# Reading an Interface: Substitutions in a Minibinder Against a Salmonella Phage Protein

The target is a bacteriophage protein from Salmonella enterica, possibly one domain of it, and the binder is an 84-residue minibinder.

Target sequence: MHRIDTPTAQKDKFGQGKNGFTNGDPATGRRATDLNSDMWDAVQEEVCTVIEAAGIPLSKGEHTQLHAAIGRLIYEQVKTRLEKNQNGADIPNKPLFLQNVGLVDVLFKGDGRFLAGTFVSDAIDRTSIGARAATGCQFMRAHQAPDAPDQVSFWQIITLSEVVSPTTVVDVLAVSGNNVLFGHGTGTGITSWRQVAMLEGGRLYGGYFCTKYAWRYPGYGWGWHWWDG

Starting design: MIEKLNLSEEEIEELIAFLEKTLAAVEAGNPDLPGSPNIMVSQVLQAANEENGGSPEDLIELRKEYTSVAGSDSIKKLIADLKS

Modelled complex:
């Protein structure tokens, strides 16, 4: 595209080096600005290429095609963008968006994924508390896990384990009602459960089963001892 | 199953006496009980297994056998098998 450059152009009409048109002045002998084919071709091709770039075929009888082309070209650019006032509602694949920004592993408030479902360790998976704890620190619920403290209760469990191999030591806290137990083992299973003693209403809750102490306390035989006897 | 505990006849008699005392306390609703019936059985099995050099695998099977029934029935089942 160029400004009119015939000898009869009005020089500097729109600023230095920016020629324009004049109708002339018969009183001074100034001629009207001459047009040439270059000027007409410049205007024609600037308009026609925009219309054709929008995919609109030229039509001799239509005089709004440039307006339609501008609207279409703007729409084709805007439709691939998110709208500012939608605040992300117009993201077409939100799971993929979270993956691309590195947020796929974020825990949301009230997200049940923080508690990996109920263990049914005697079912298809046969997963132990120890094996699950060896995968890292987590909260879990266990029922009928092979290494559980008992087989009837549902256990709420906190695991305190590094990310490691099946030979790693694992420690867990397990709760079911008034039963609080510390579990110790490996990724093959919890091998030891120790009940945490609790003070309730000035009474000790959580029992001790004594093992045989004959080697340590002469005069005691092998036996089981109540905490009150 | 209970043979996995490797208890002598004297030890079996002592364990039965302890479990019968425990059962009586549970059935009487004694507020000073050291734990729930299932956990008391679980801890007894663990203590016997640890004392007599039993394997972790044996303890898993013992807990499965004797803590799959609820409440005082867990204690009764263990007593019954120890007496047979």
């Amino acid at each position: 595209m160029h400004r009119i450059d015939t000898p009869t152009a009005q020089k500097d009409k729109f600023g230095q080096g920016k020629n324009g048109f004049t109708n002339g002045d018969p009183a001074t002998g100034r001629r009207a600005t001459d047009l040439n084919s270059d000027m007409w071709d410049a205007v024609q091709e600037e308009v026609c290429t925009v219309i054709e770039a929008a995919g609109i075929p030229l039509s001799k009888g239509e005089h709004t095609q440039l307006h339609a082309a501008i609207g279409r070209l703007i729409y084709e650019q805007v439709k691939t963008r998110l709208e500012k006032n939608q605040n992300g509602a117009d993201i077409p694949n939100k799971p993929l968006f979270l993956q691309n920004v590195g947020l796929v592993d974020v825990l949301f408030k009230g997200d049940g994924r923080f508690l990996a479902g109920t263990f049914v360790s005697d079912a298809i998976d046969r997963t132990s508390i120890g094996a699950r704890a060896a995968t890292g620190c987590q909260f879990m619920r266990a029922h009928q896990a092979p290494d559980a403290p008992d087989q009837v209760s549902f256990w709420q469990i906190i695991t305190l384990s590094e990310v490691v191999s099946p030979t790693t030591v694992v420690d867990v806290l397990a709760v079911s009602g008034n039963n609080v137990l510390f579990g110790h083992g490996t990724g093959t299973g919890i091998t030891s459960w120790r009940q945490v003693a609790m003070l309730e209403g000035g009474r000790l809750y959580g029992g001790y089963f004594c093992t045989k102490y004959a080697w340590r306390y002469p005069g005691y035989g092998w036996g089981w001892h109540w905490w009150d006897g | 199953m209970i043979e996995k505990l490797n208890l002598s006849e004297e030890e079996i008699e002592e364990l039965i006496a302890f479990l019968e005392k425990t059962l009586a306390a549970v059935e009487a609703g004694n507020p000073d009980l050291p734990g729930s019936p299932n956990i008391m059985v679980s801890q007894v099995l663990q203590a016997a297994n640890e004392e007599n050099g039993g394997s972790p695998e044996d303890l898993i099977e013992l807990r499965k056998e004797y803590t799959s029934v609820a409440g005082s029935d867990s204690i009764k089942k263990l007593i019954a098998d120890l007496k047979s």

Structures and outcomes here are all computed: each result is a predicted change in binding, not a measured one.

## 1. S36R with Q46D

What happens when loop residue S36 becomes arginine and helix 2 residue Q46 becomes aspartate?

Prediction: This design ranks worse than the starting design, which stays the best design so far. Binder S36 makes only slight contact with target N179 and Y205, while R36 reaches S176, packing there and hydrogen-bonding to it. Q46 packs against target S192 and W193 and hydrogen-bonds to the W193 backbone; D46 keeps the hydrogen bond but loses the packing. A likely reason is that aspartate is shorter, though the pair cannot be separated.

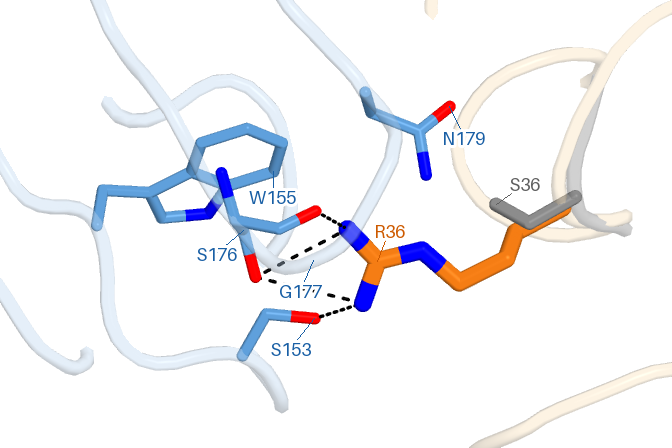
Close-up of S36R, with the old side chain in gray, the new one in orange and target residues S153, W155, S176, G177 and N179 in blue. The close-ups each come from a single predicted structure, whose polar contacts are dashed; only those that persist from model to model count as bonds in the text.

## 2. I39D with K64A

Can helix 2 carry aspartate at position 39 while helix 3 loses its lysine at 64?

Prediction: Computed binding goes down sharply, and the starting design is kept. I39 packs among target P149, W155, N179 and L181, and K64 forms a salt bridge with D122 and packs on Q151. The model finds no trustworthy placement for the new design, so its contacts cannot be read. Putting a charge into a largely nonpolar site probably hurts, but the loss of K64 may contribute.

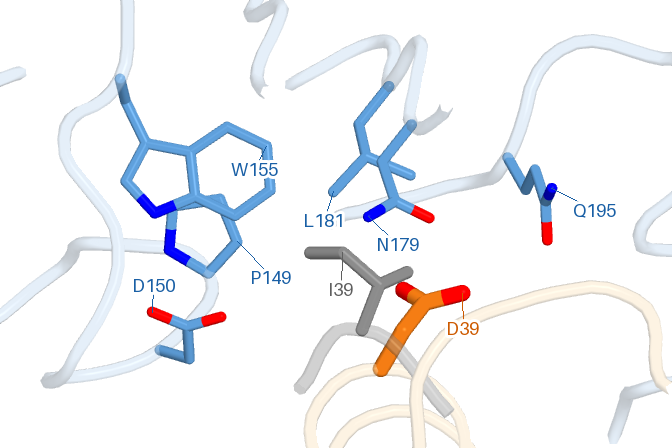
Close-up of I39D, with target residues P149, D150, W155, N179, L181 and Q195.

## 3. I39L with R63K

What if both substitutions are conservative, leucine for I39 in helix 2 and lysine for R63 in helix 3?

Prediction: The calculation strongly disfavors this design, and the starting design remains the reference. I39 has the same neighbors as before, and R63 packs on target W193. Again the binder has no reliable position on the target. Leucine matches isoleucine in size and greasiness but not in shape, so shape may matter at 39. R63K could equally be responsible.

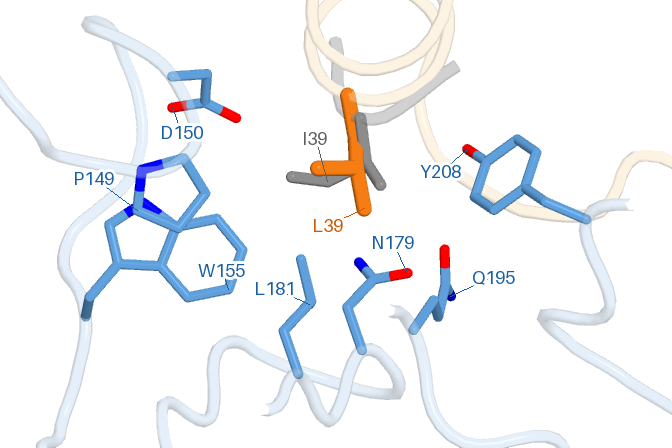
Close-up of I39L, with target residues P149, D150, W155, N179, L181, Q195 and Y208.

## 4. E11G with I60L

Does it matter if helix 1 gives up E11 for glycine and helix 3 trades I60 for leucine?

Prediction: Computed binding is essentially unchanged, so neither substitution is carried forward. E11 only grazes target W222, and G11 makes no lasting contact. I60 packs on P146 and D147, while L60 keeps only D147. Elsewhere, binder A25 now packs on W226. Leucine is about as large and nonpolar as isoleucine, which may be why this edge tolerates the swap.

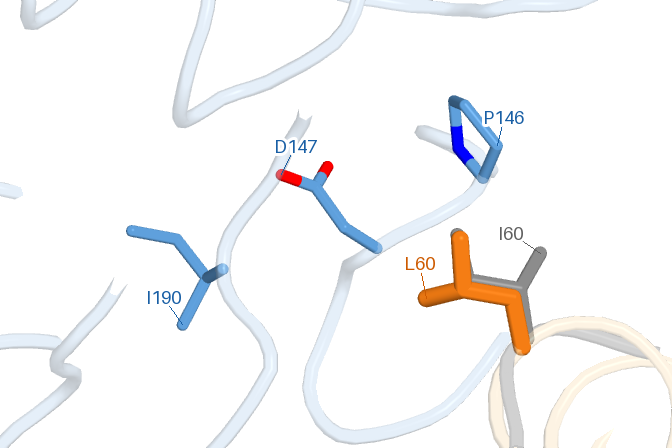
Close-up of I60L, with target residues P146, D147 and I190.

## 5. F18L with E51N

Can leucine stand in for the aromatic F18 in helix 1, with asparagine replacing E51 in helix 2?

Prediction: The design ranks level with the starting design, which is kept. F18 packs on target W224; L18 shifts to W222 and G223. E51 has a marginal contact with K212, and N51 adds an equally marginal one with W222. Leucine is still a sizeable nonpolar side chain, which probably lets it cover part of the same tryptophan-rich surface.

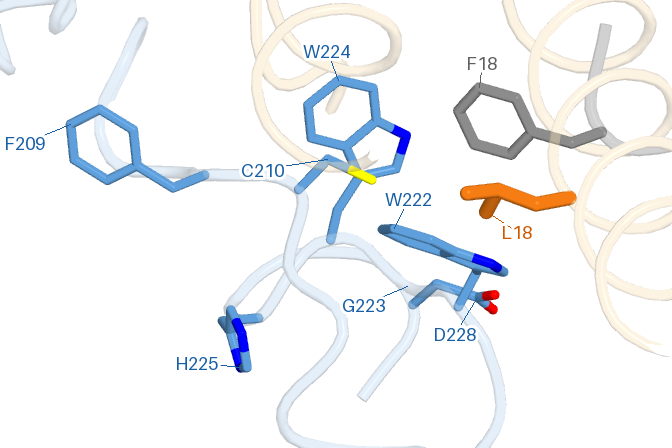
Close-up of F18L, with target residues F209, C210, W222, G223, W224, H225 and D228.

## 6. N38D with R63E

How does the interface respond when N38 in helix 2 and R63 in helix 3 both become acidic?

Prediction: This design is predicted to bind far worse, leaving the starting design in place. N38 packs on target D150 and V152, and R63 on W193. With both substitutions, no dependable binding arrangement emerges. An aspartate at 38 would sit near the like-charged D150, a plausible source of repulsion, but the reversed charge at 63 may matter as much.

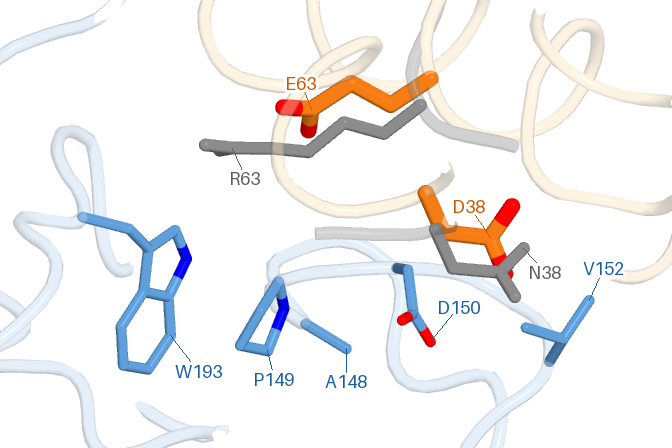
Close-up of R63E and N38D, with target residues A148, P149, D150, V152 and W193.

## 7. I39A with A48G

What if I39 is cut back to alanine, and A48, also in helix 2, to glycine?

Prediction: Computed binding falls a long way, and the starting design is still the best design so far. I39 packs on P149, W155, N179 and L181, whereas A48 has no lasting target contact. The new design has no trustworthy pose. Alanine is probably too small to fill the space isoleucine occupies; A48G, which could loosen the helix, is not ruled out.

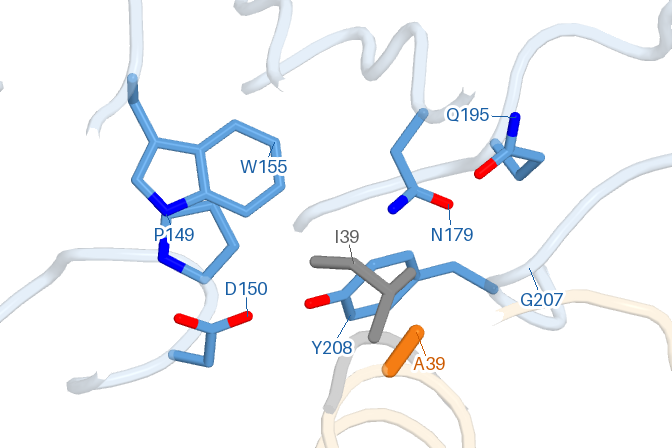
Close-up of I39A, with target residues P149, D150, W155, N179, Q195, G207 and Y208.

## 8. Q43M with P56T

Can Q43 in helix 2 give up its polar group for methionine while P56 in helix 3 becomes threonine?

Prediction: The calculation sees no real difference, and the starting design is retained. Q43 hydrogen-bonds to the backbone of target W193; M43 packs on W193 instead. P56 and T56 both pack on T191. Methionine's nonpolar contact with the tryptophan may make up for the missing hydrogen bond.

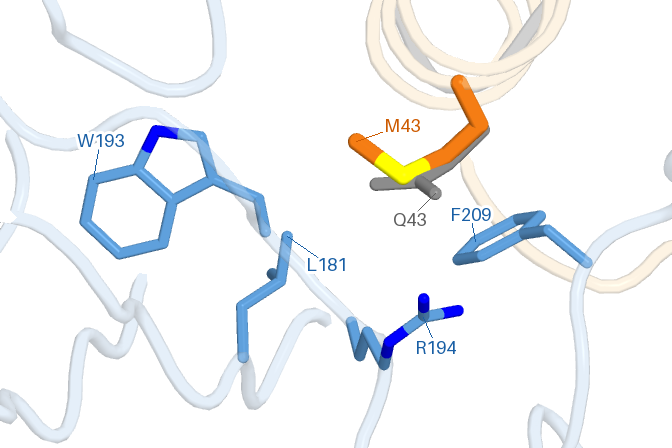
Close-up of Q43M, with target residues L181, W193, R194 and F209.

## 9. Q43N with E51V

Is a shorter amide at position 43 enough, when E51 in the same helix becomes valine?

Prediction: The design ranks lower, so the starting design stands. N43 gives up the hydrogen bond to the W193 backbone and makes one to target Q195. E51's faint contact with K212 becomes an equally faint one with T211. Asparagine's shorter reach may explain the changed partner, but valine also removes a negative charge near a lysine, and the two effects are not isolated.

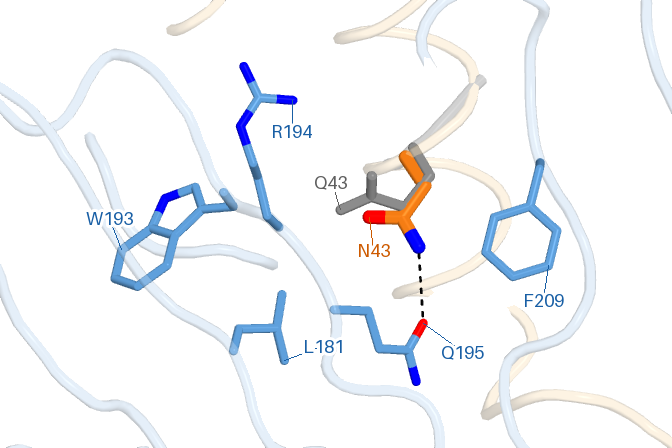
Close-up of Q43N, with target residues L181, W193, R194, Q195 and F209.

## 10. S42T with A70E

What do an extra methyl group at position 42 in helix 2 and a glutamate at loop position 70 do?

Prediction: Computed binding goes up, and this becomes the best design so far, with both substitutions carried forward. T42 keeps the hydrogen bond that S42 makes to the backbone of target P149. A70 lightly touches V152, while E70 packs on it. Elsewhere, P34 packs on Y208, the S36 backbone hydrogen-bonds to Y205, and E50 forms a salt bridge with R194; N38 loses V152. Threonine probably suits position 42 because it retains serine's hydroxyl, but the gain belongs to the pair.

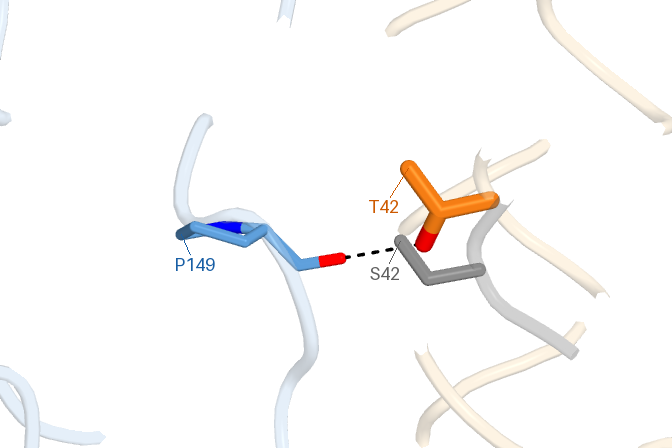
Close-up of S42T, with target residue P149.

## 11. G35Y with Q43I

Does adding a large aromatic at loop position 35 help, with isoleucine at 43 in helix 2?

Prediction: This design ranks far worse, and the S42T/A70E design is kept. Y35 does gain contacts, packing on target Q195 and hydrogen-bonding to the V196 backbone. But Q43, which now packs on W224, becomes an isoleucine that merely brushes Q195 and F209. F18 loses G223, and T22 loses both its packing and its hydrogen bond with W224. Tyrosine's bulk may disturb this fit, though Q43I could be the cause.

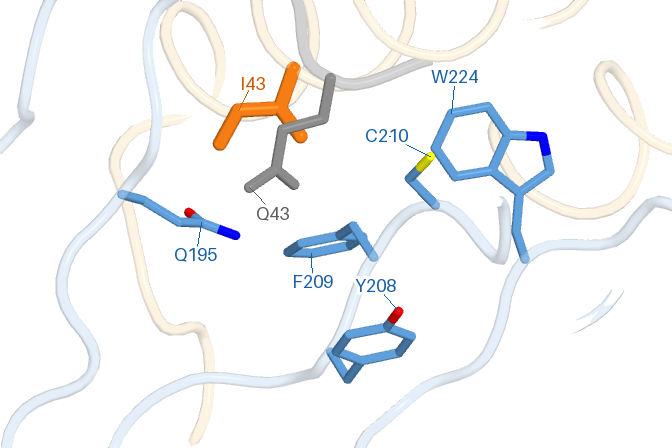
Close-up of Q43I, with target residues Q195, Y208, F209, C210 and W224.

## 12. L7M with P34Q

What follows when loop residues L7 and P34 become methionine and glutamine?

Prediction: The calculation favors this design, which becomes the best design so far and passes on both substitutions. L7 has no steady contact, and M7 only skims target W222. P34 packs on Y208 and W224; Q34 packs on Y205 instead, and the backbone hydrogen bond with G206 survives. L33 gains packing on W224, but S36 loses a hydrogen bond to N179, E50 its salt bridge with R194, and R63 a hydrogen bond to the D147 backbone. These mixed changes do not explain the improvement.

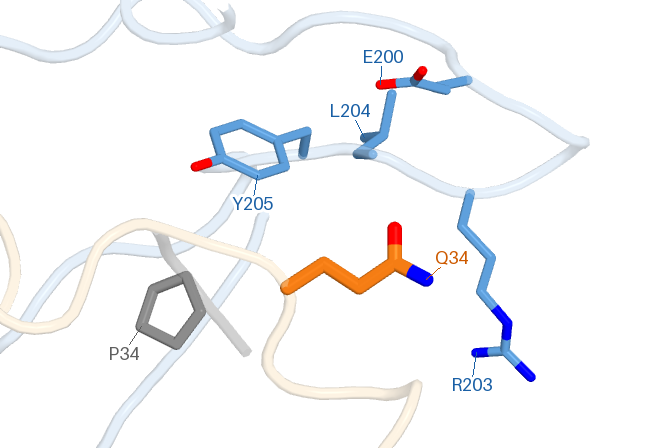
Close-up of P34Q, the old binder laid onto the new pose, with target residues E200, R203, L204 and Y205.

## 13. T42Y with T67E

Can larger side chains replace the threonines at 42 in helix 2 and 67 in helix 3?

Prediction: Computed binding drops steeply, and the design carrying L7M and P34Q stays in front. T42 hydrogen-bonds to the P149 backbone. T67 packs on target D150 and hydrogen-bonds with Q151 through both its side chain and its backbone. The altered design yields no convincing pose. Both replacements are bulkier than threonine, so crowding is a reasonable suspicion, without showing which one matters more.

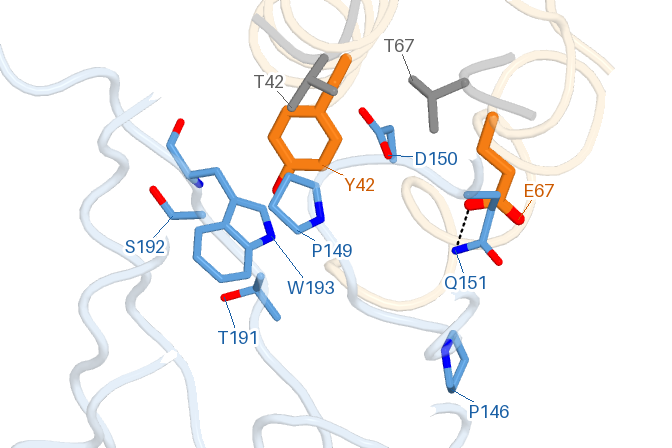
Close-up of T67E and T42Y, with target residues P146, P149, D150, Q151, T191, S192 and W193.

## 14. F18A with K64Y

What if F18 in helix 1 shrinks to alanine while K64 in helix 3 becomes tyrosine?

Prediction: The design is predicted to bind much worse, so the best design so far does not change. F18 now packs on target C210, W222, G223 and W224; A18 retains only W222. Y64 packs on P146 and Q151, just as K64 does. Contacts from P31 to R203, and from L33 and Q43 to W224, also disappear. Alanine is probably too small to cover this aromatic surface, but K64Y is not cleared.

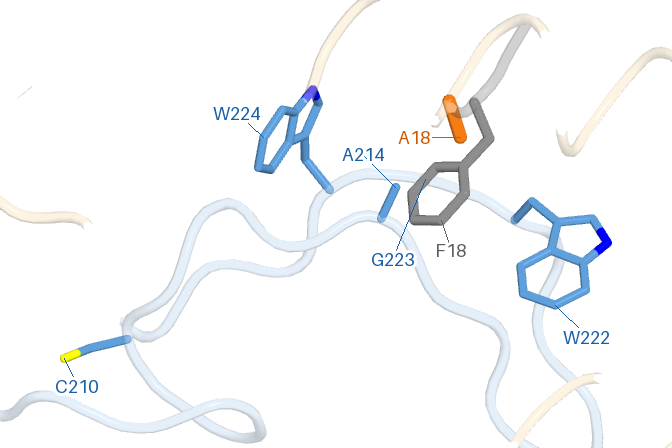
Close-up of F18A, with target residues C210, A214, W222, G223 and W224.

## 15. L33A with M40I

How much nonpolar side chain is needed at loop position 33 and helix 2 position 40, if L33 becomes alanine and M40 isoleucine?

Prediction: This design ranks worse, and the current best is retained. L33 and M40 each pack on target Y208 and W224; A33 and I40 each keep Y208 but lose W224. E11 also loses its salt bridge with K212, and L15 and F18 their packing on W222. Alanine is smaller and isoleucine less extended, which may leave W224 poorly covered.

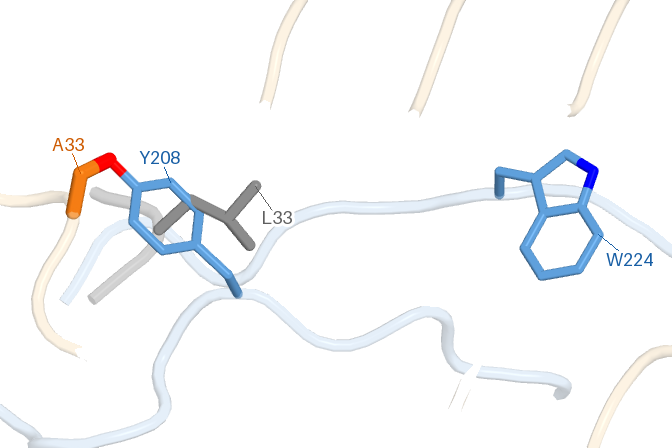
Close-up of L33A, with target residues Y208 and W224.

## 16. L15W with Q34M

Would tryptophan at 15 in helix 1 and methionine at loop position 34 suit this aromatic target surface?

Prediction: The calculation strongly disfavors the pair, so neither is adopted. L15 packs on target W222, but W15 has no lasting contact. M34 still packs on Y205, yet the backbone hydrogen bond with G206 is gone. The whole binder shifts, and E11 loses its salt bridge with K212. Tryptophan may simply be too large for leucine's place, although Q34M could also drive the shift.

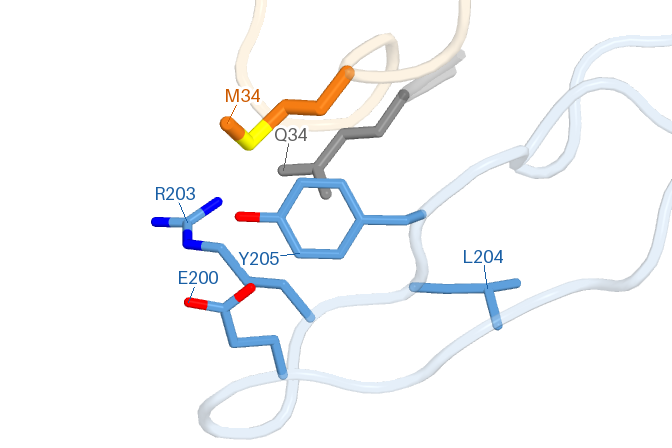
Close-up of Q34M, with target residues E200, R203, L204 and Y205.

## 17. Q34G with G35F

What if the loop gives up its side chain at 34 for glycine and gains a phenylalanine at 35?

Prediction: Computed binding goes down, and the best design so far holds its place. G34 keeps the backbone hydrogen bond with target G206 but loses the packing on Y205. F35 gains packing on Y208 and W224, where G35 has only light contact with Y205 and Y208. Meanwhile L33 loses W224 and I39 loses L181. The new aromatic ring may be displacing neighbors that already do this job.

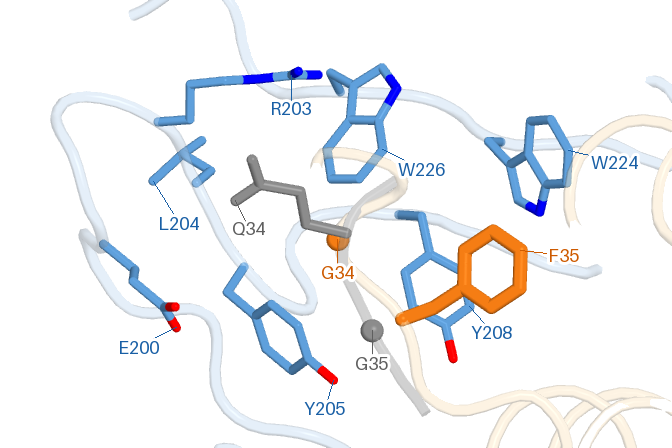
Close-up of Q34G and G35F, with target residues E200, R203, L204, Y205, Y208, W224 and W226.

## 18. R63W with T67H

Can helix 3 take aromatic rings at positions 63 and 67, tryptophan for R63 and histidine for T67?

Prediction: The design ranks far lower, and the best design so far is unchanged. R63 hydrogen-bonds to the I190 backbone, while T67 packs on D150 and hydrogen-bonds with Q151. With the rings in place, the model cannot position the binder with any confidence. Both new side chains are bulkier than those they replace, a possible reason, but their effects cannot be divided.

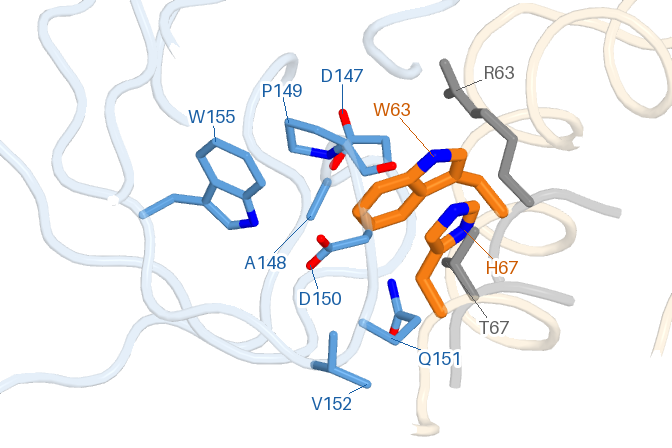
Close-up of R63W and T67H, the variant laid onto the earlier design's pose, with target residues D147, A148, P149, D150, Q151, V152 and W155.

## The overall best

The best design overall is the one from trial 12, carrying S42T, A70E, L7M and P34Q. It is predicted to bind far better than the starting design.

Final design: MIEKLNMSEEEIEELIAFLEKTLAAVEAGNPDLQGSPNIMVTQVLQAANEENGGSPEDLIELRKEYTSVEGSDSIKKLIADLKS

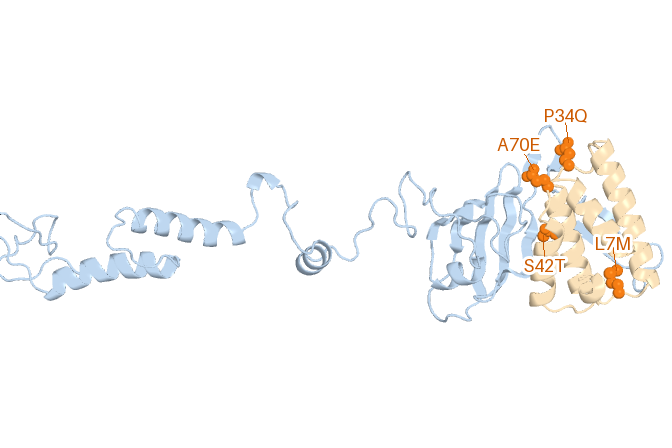
The whole final complex, with the target in pale blue, the binder in pale orange and the side chains that differ from the start as orange spheres.

## What this target wants from a binder

The predictions favor a nonpolar helix 2 and loop surface against the target's aromatic residues. I39 is the clearest case: aspartate, leucine and alanine all rank far worse there, each with a different partner substitution, so keep isoleucine. Near W222 and W224, favor sizeable nonpolar side chains at 15, 18, 33 and 40, though tryptophan at 15 appears in a design that falls sharply. At 18, leucine holds level in the starting design, while alanine accompanies a large loss in a later one.

Around P149 to Q151, the predictions favor small hydroxyl side chains. Threonine fits at 42 and 67, and larger replacements there appear only in designs that fall sharply. Keep N38 uncharged beside D150, and keep R63, since lysine, glutamate and tryptophan all coincide with large losses, though never alone.

In the loop, glutamine at 34 and glycine at 35 are the best supported choices; tyrosine and phenylalanine at 35 gain contacts yet sit in lower-ranked designs. Position 43 accepts glutamine or methionine, with asparagine and isoleucine less promising. Acidic D32 and E11 pair with target R203 and K212, a sensible charge match, but D32 is never varied and E11 is tested only before its salt bridge appears.

Above all, avoid judging a substitution by its new contacts alone: several designs gain some and still rank worse, often with contacts lost elsewhere.